User: What surface does this nanobody cover on its target, a bacterial methylated-DNA--[protein]-cysteine S-methyltransferase?

Target: MTAFQKLCYDTLKHHVPAGSVTTYGNLAKLMKHPKAYRAVGTAMNKNPNAPEVPCHRVVKSNGELGDYAFGSNLKQKRLQEEGVQVVNNKIVNFKDICL

Starting nanobody: EVQLVESGGGVVQPGGSLRLSCAASGFTVSNAFMYWYRQAAGIERELIASIAISGYLYYVDSVKGRFTISRDNSENTMYLQMNSLRAEDTGLYYCTALFRRDPDDVNGDILGYWGQGTLVTVSS

Backbone model:
């Protein structure tokens, strides 16, 4: 696990609790590495501790769920269990719950 | 200038209650994701409760049913009501706010601020 990946996972755990989502770009900004959104995507794909490190809460900038290592159905289920509404692969009220 | 000022900490007996306040200036609490963290000696800072812009509440399992987060938009203040306090609740409590400079630009800049902390000691 690289120092970047540890920072990414720690930032996600500390700032994006249940009921919230973020995007790859916004997480990169929260980490103070605003141009590193591709590396964030790699870190999400390599997450060794799902769901404790909640990569299911990282979605696309347009509010679409995007890919998930354990399949899109489980990503939607985990978000819904946390009170996040999902309709047609999109987050409902995205502005209000996205960091 | 953005500021977060915590208050309400103190010394309390086990089973007692405290109410923490986080007074905000320079932004509106209803436009921010707001958090309470605690840090016990020798332990990493732990998220214990949060309130999203939507009003959605999160609590870590160890405080569920005992702690209540809320906000008062008229006072621009977030609160943490802590009941049934235990020795393991002892620590330095911080409030944090994250918000977008433009609340309509979900992909825009995110601003983040921390308070200085207020100490809670639970002892007999």

Expert: It covers the helix and loop from His14 to Ser20, the helical face bearing Asn26, Lys29 and Leu30, and the chain's end from Phe94 to Leu99, also reaching Ser61 and Glu82. All structures and outcomes here are computed predictions, untested by experiment. Numbering is sequential along each chain and follows no antibody scheme. Each variant is compared with its parent, the best design so far.

User: Does changing the binder's Arg100 to Phe and Gly112 to Glu, both in CDR3, reduce predicted affinity?

Expert: No, the pair raises predicted affinity. Arg100 hydrogen-bonds to the backbone of target Lys95 and Cys98, whereas Phe100 lies against Cys98 and Leu99. Gly112 has no lasting contact, but Glu112 forms a salt bridge with target Lys32. Nonpolar packing, charge pairing or both could explain the gain. This variant becomes the parent.

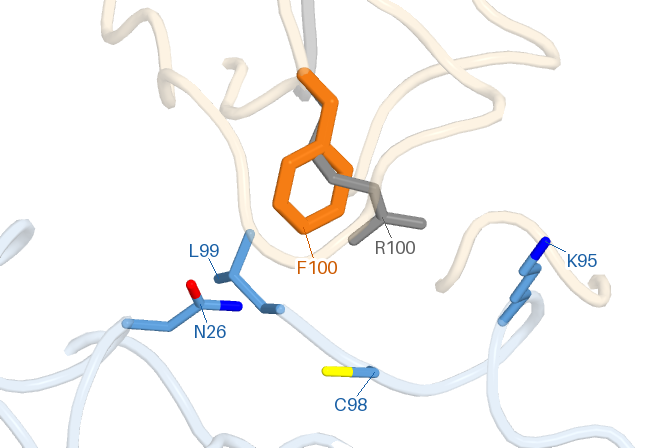
Arg100 to Phe near target Asn26, Lys95, Cys98 and Leu99, with the old side chain gray, the new one orange and target residues blue. These views use one predicted model apiece and draw its polar contacts as dashes; the text goes by what most predictions agree on, which may be fewer bonds.

User: What would you expect from Ala52 to Asn in CDR2?

Expert: Expect much stronger binding, probably. Alanine only grazes target Ser20 and Asp96, while asparagine hydrogen-bonds to Ser20 and the Gly19 backbone. Its short amide seems to have the right reach for this loop's polar groups. Other contacts shift too, with binder Ile53 gaining target Asp96 and binder Leu98 losing target Leu30. Asn52 is carried forward.

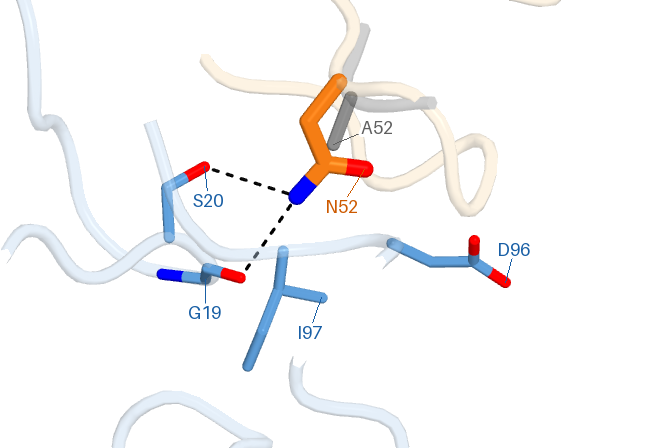
Ala52 to Asn beside target Gly19, Ser20, Asp96 and Ile97.

User: Is Gly108 to Trp in CDR3 beneficial, detrimental or neutral?

Expert: Strongly detrimental, by prediction. The glycine backbone hydrogen-bonds to target Lys29, but with tryptophan the binder cannot be placed reliably. The loop may need glycine's flexibility or lack room for a large ring. The parent keeps Gly108.

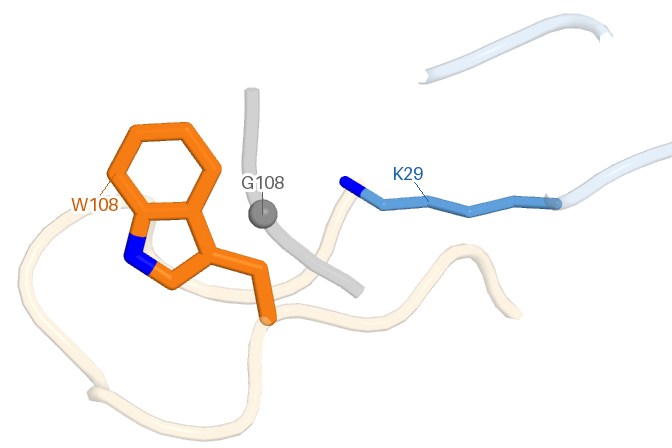
Gly108 to Trp, overlaid on the parent's pose, beside target Lys29.

User: Rate Val106 to Gln in CDR3: helps, hurts or neutral?

Expert: Neutral, as modelled. Both residues touch target Lys95 and bond to Asn26 through their backbone. Glutamine adds hydrogen bonds to the Lys95 and Cys98 backbones but gives up valine's contact with Phe94, and binder Asn107 loses target Ser61. The gains and losses may cancel. Val106 stays.

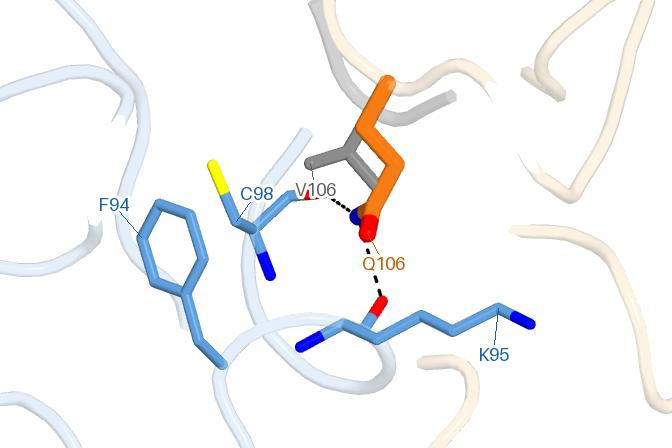
Val106 to Gln with target Phe94, Lys95 and Cys98.

User: Does the neighboring substitution, Asn107 to Gln, reduce affinity?

Expert: No, predicted affinity stays about the same. The backbone bond to target Lys29 persists, and the longer amide still meets Ser61, bonding to its side chain instead of its backbone. Binder Val106 slips off target Phe94. Either amide appears to serve, and the parent is unchanged.

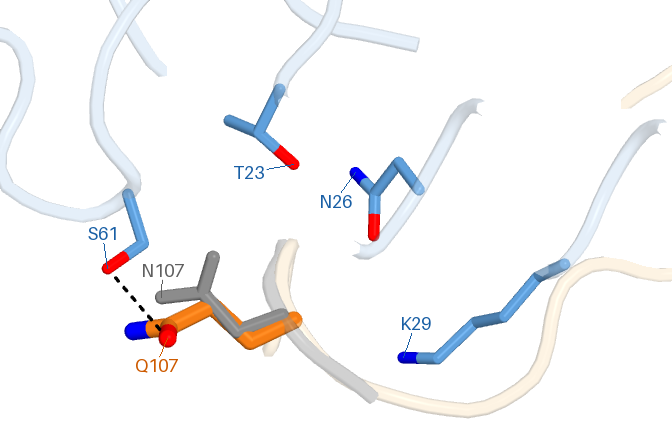
Asn107 to Gln among target Thr23, Asn26, Lys29 and Ser61.

User: What should I expect from Ser50 to Leu with Tyr58 to Phe, both in CDR2?

Expert: Expect much weaker binding. Leucine rests on target Pro17, which serine hardly reaches, and either ring at 58 contacts that proline. Despite some new contacts elsewhere, binder Leu47 loses Pro17, and binder Tyr37 and Tyr56 lose their hydrogen bonds to the backbones of target His14 and Glu82. Crowding around the proline may shift the binder, though the missing hydroxyl could also matter. Neither substitution is kept.

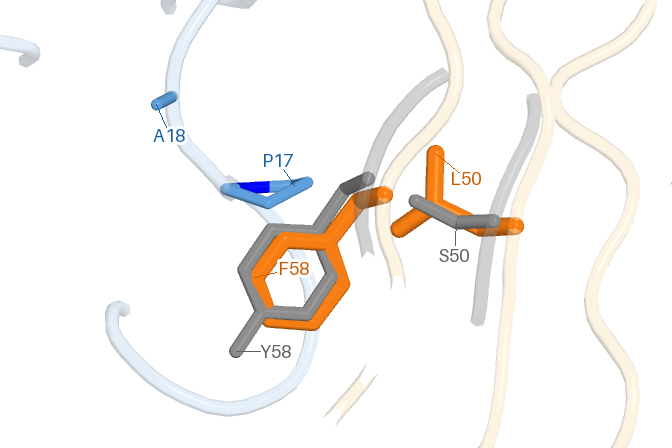
Ser50 to Leu and Tyr58 to Phe near target Pro17 and Ala18.

User: Choose a label for Tyr56 to His in CDR2: beneficial, detrimental or neutral.

Expert: Beneficial, in the prediction. Tyrosine lies against target Ala18, Gly19 and Glu82. Histidine retains only the Gly19 packing and the hydrogen bond to the Glu82 backbone. A smaller polar ring may fit more comfortably, but the contacts alone do not explain the gain. His56 joins the parent.

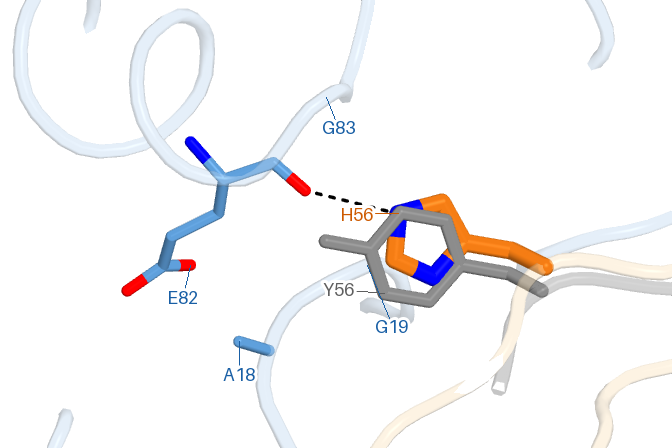
Tyr56 to His beside target Ala18, Gly19, Glu82 and Gly83.

User: Does Tyr35 to Trp in CDR1 help, hurt or make no difference?

Expert: It hurts predicted binding badly. Tyrosine sits against target His15 and hydrogen-bonds to its backbone. Tryptophan touches His15 and Leu99 but lacks that bond, while binder Leu47 and Leu98 lose target Pro17 and His15, respectively. The larger ring probably disturbs its neighbors as well as removing a well-placed hydroxyl. Tyr35 stays.

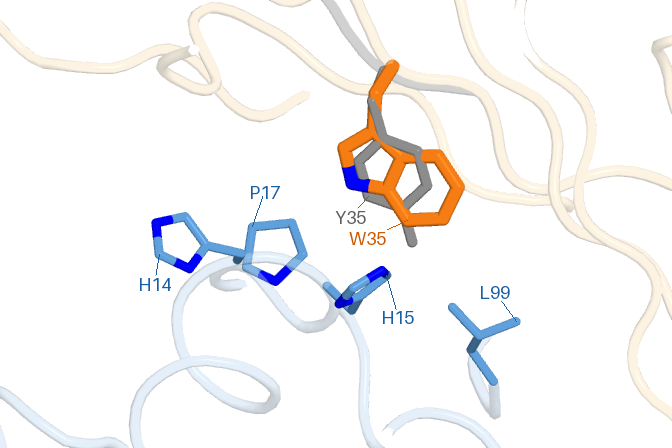
Tyr35 to Trp with target His14, His15, Pro17 and Leu99.

User: Does Asn52 to Arg together with His56 to Tyr reduce affinity?

Expert: Yes, predicted affinity falls sharply. In the parent, these CDR2 residues bond to target Gly19, Ser20 and Glu82, but the variant has no dependable bound arrangement. Tyr56 is accommodated in earlier parents, so a long, charged arginine in the amide's place is the likelier main cause, although it is not tested alone. Both are dropped.

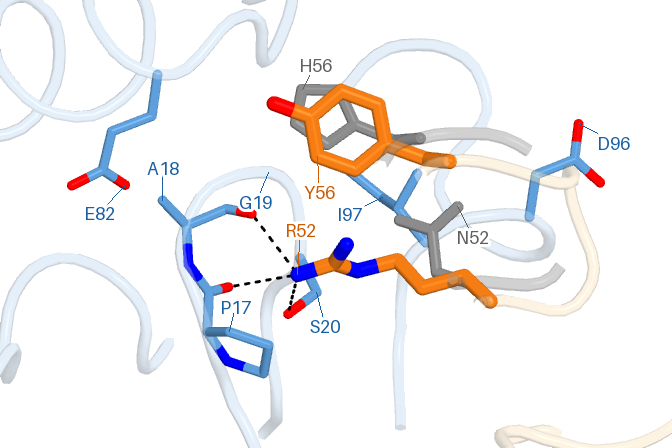
Asn52 to Arg and His56 to Tyr near target Gly19, Ser20, Glu82 and Asp96.

User: What would you expect from Tyr58 to Phe in CDR2 plus Ile110 to Ser in CDR3?

Expert: Expect far weaker binding, most likely. Phe58 keeps target Pro17 and adds Ala18. Ile110 nestles against target Asn26, Leu30 and Leu99, whereas serine merely brushes Leu30. Binder Glu112 also trades its salt bridge with target Lys32 for a hydrogen bond to His15. Lost nonpolar packing is a plausible cause, but Phe58 appears in another poor variant and cannot be cleared. The parent stands.

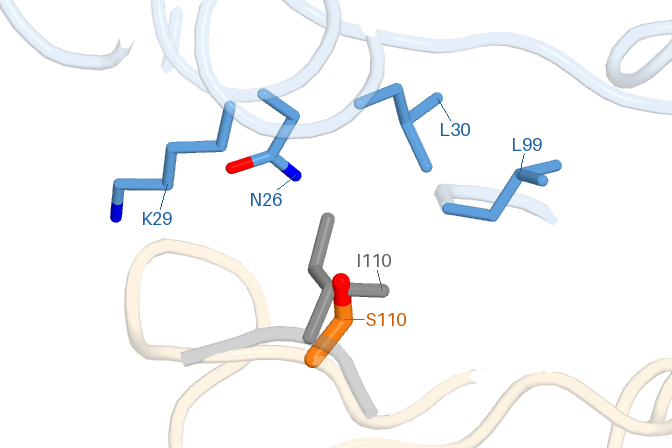
Ile110 to Ser beside target Asn26, Lys29, Leu30 and Leu99.

User: Which label fits Ile110 to Lys alone: beneficial, detrimental or neutral?

Expert: Detrimental, with a large predicted loss. Lysine hydrogen-bonds to target Asn26 and still reaches Leu99, but leaves Leu30. Among other shifts, binder Gly108 loses its bond to target Lys29. Together with the serine variant, this suggests that the target's two leucines favor a hydrophobic partner. Ile110 is retained.

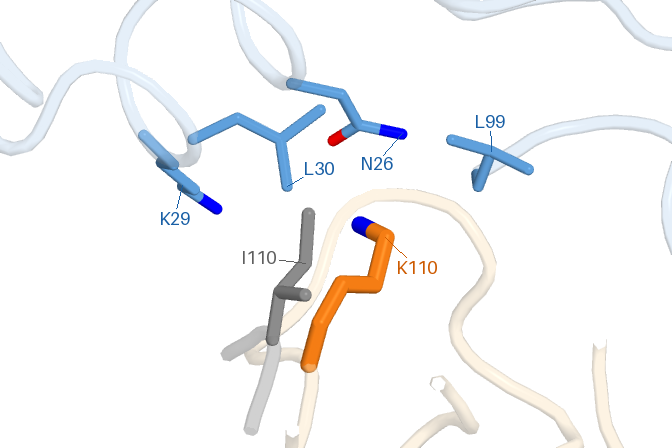
Ile110 to Lys beside target Asn26, Lys29, Leu30 and Leu99.

User: Rate Asn107 to Gln now that the parent carries His56: helps, hurts or neutral?

Expert: Neutral again, as computed. Glutamine keeps the backbone bond to target Lys29 and touches Ser61, this time without hydrogen-bonding to it. That bond therefore seems to contribute little. Asn107 remains.

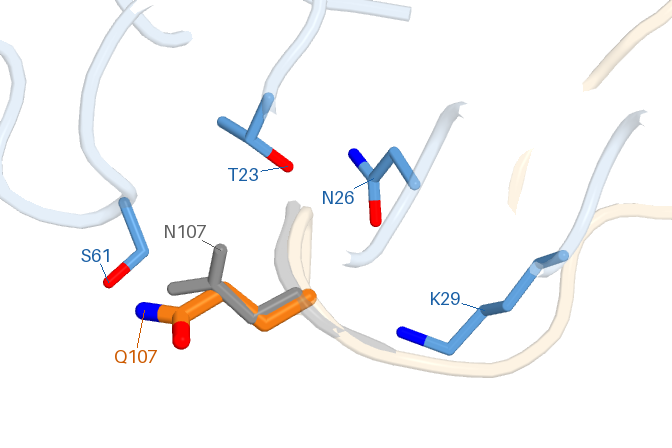
Asn107 to Gln with target Thr23, Asn26, Lys29 and Ser61.

User: Does combining Tyr35 to Trp in CDR1 with Ile53 to Tyr in CDR2 reduce affinity?

Expert: Yes, modelled affinity drops steeply. The parent's Tyr35 bonds to target His15, and its Ile53 lies against target Asp96 with a hydrogen bond between their backbones. The variant yields no trustworthy complex to compare. Trp35 alone already brings a large loss, so the effect of Tyr53 is unknown. Neither is adopted.

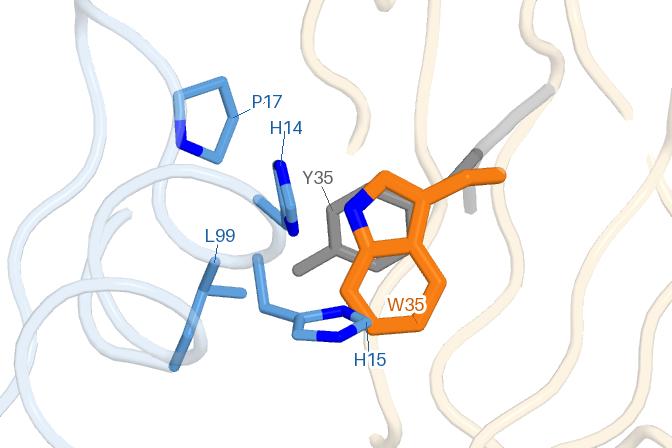
Tyr35 to Trp near target His14, His15, Pro17 and Leu99.

User: What would you expect from Asp104 to Asn in CDR3?

Expert: Expect roughly unchanged binding. The salt bridge to target Lys95 becomes a hydrogen bond, suggesting that a neutral polar partner is enough for this lysine. The parent keeps Asp104.

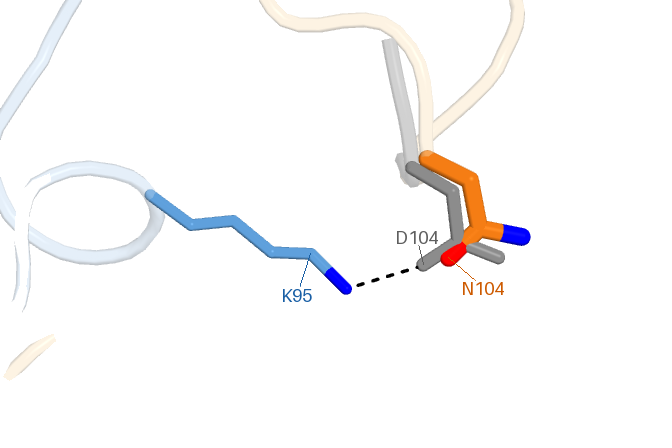
Asp104 to Asn beside target Lys95.

User: How would you label Phe100 to Leu with Asn107 to Trp, both in CDR3?

Expert: Severely detrimental, according to the prediction. The parent's Phe100 covers target Cys98 and Leu99, and its Asn107 meets target Lys29 and Ser61. The variant's placement is too uncertain to assign contacts. Leucine may cover less surface, or tryptophan may crowd the Ser61 loop, but their effects cannot be separated. Both are set aside.

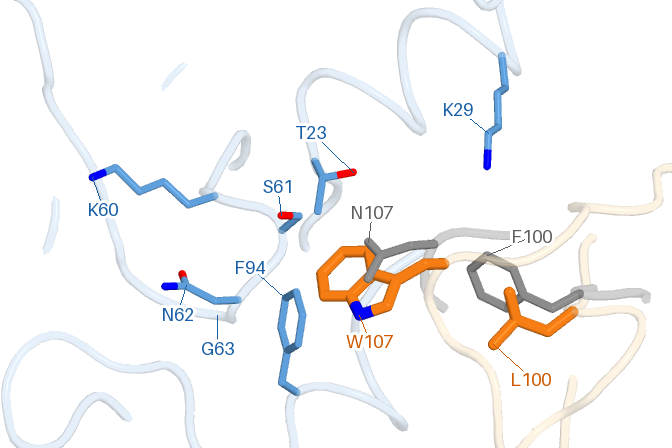
Phe100 to Leu and Asn107 to Trp with target Thr23, Lys29, Ser61 and Phe94.

User: Rate Asp104 to Glu: helps, hurts or neutral?

Expert: Neutral for predicted binding. The longer acid keeps the salt bridge with target Lys95, perhaps because the flexible lysine adjusts to it. Asp104 stays.

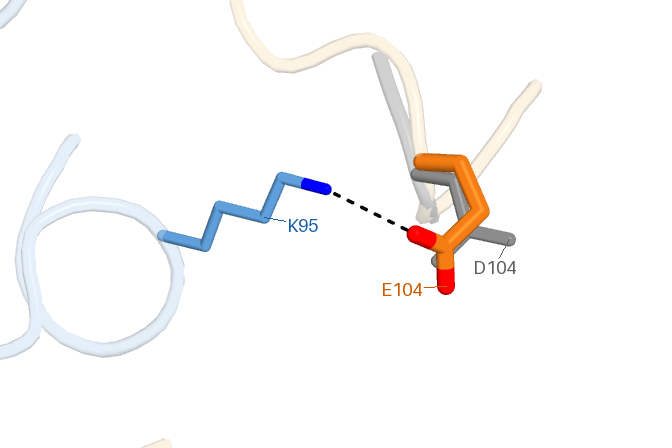
Asp104 to Glu beside target Lys95.

User: Which design ranks best overall?

Expert: The variant carrying Ala52 to Asn, Tyr56 to His, Arg100 to Phe and Gly112 to Glu. It is predicted to bind far better than the start, with a confidently modelled interface.

Its sequence: EVQLVESGGGVVQPGGSLRLSCAASGFTVSNAFMYWYRQAAGIERELIASINISGHLYYVDSVKGRFTISRDNSENTMYLQMNSLRAEDTGLYYCTALFFRDPDDVNGDILEYWGQGTLVTVSS

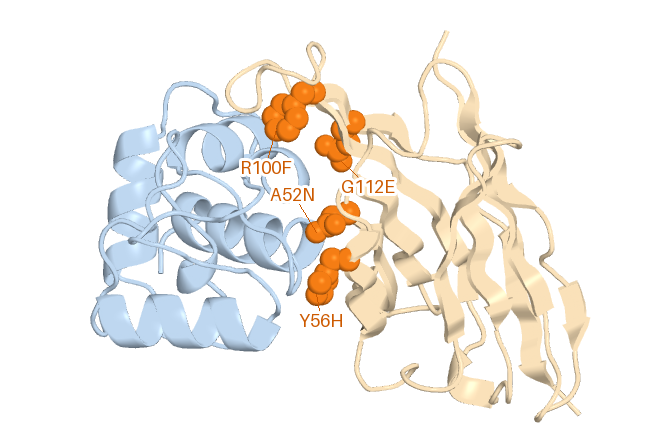
The whole final complex, with the target pale blue, the binder pale orange and side chains that differ from the start as orange spheres.

User: What does this target want from a binder?

Expert: The predictions favor compact polar residues in CDR2: Asn52 for target Gly19 and Ser20, and His56 for Gly19 and the Glu82 backbone. Binder Tyr35 supplies a hydroxyl to the target's His15 backbone. In CDR3, they favor hydrophobic Ile110 against target Leu30 and Leu99, and glycine at 108 beside target Lys29. Binder Phe100 and Glu112 are supported as a pair, the ring on target Cys98 and Leu99 and the acid by Lys32.

There is more freedom at binder positions 104 (Asp, Asn or Glu), 106 (Val or Gln) and 107 (Asn or Gln). The predictions argue against tryptophan at 35 or 108 and lysine at 110. On the less certain evidence of paired substitutions, they also discourage serine at 110 and bulky side chains at 50, 52 or 107.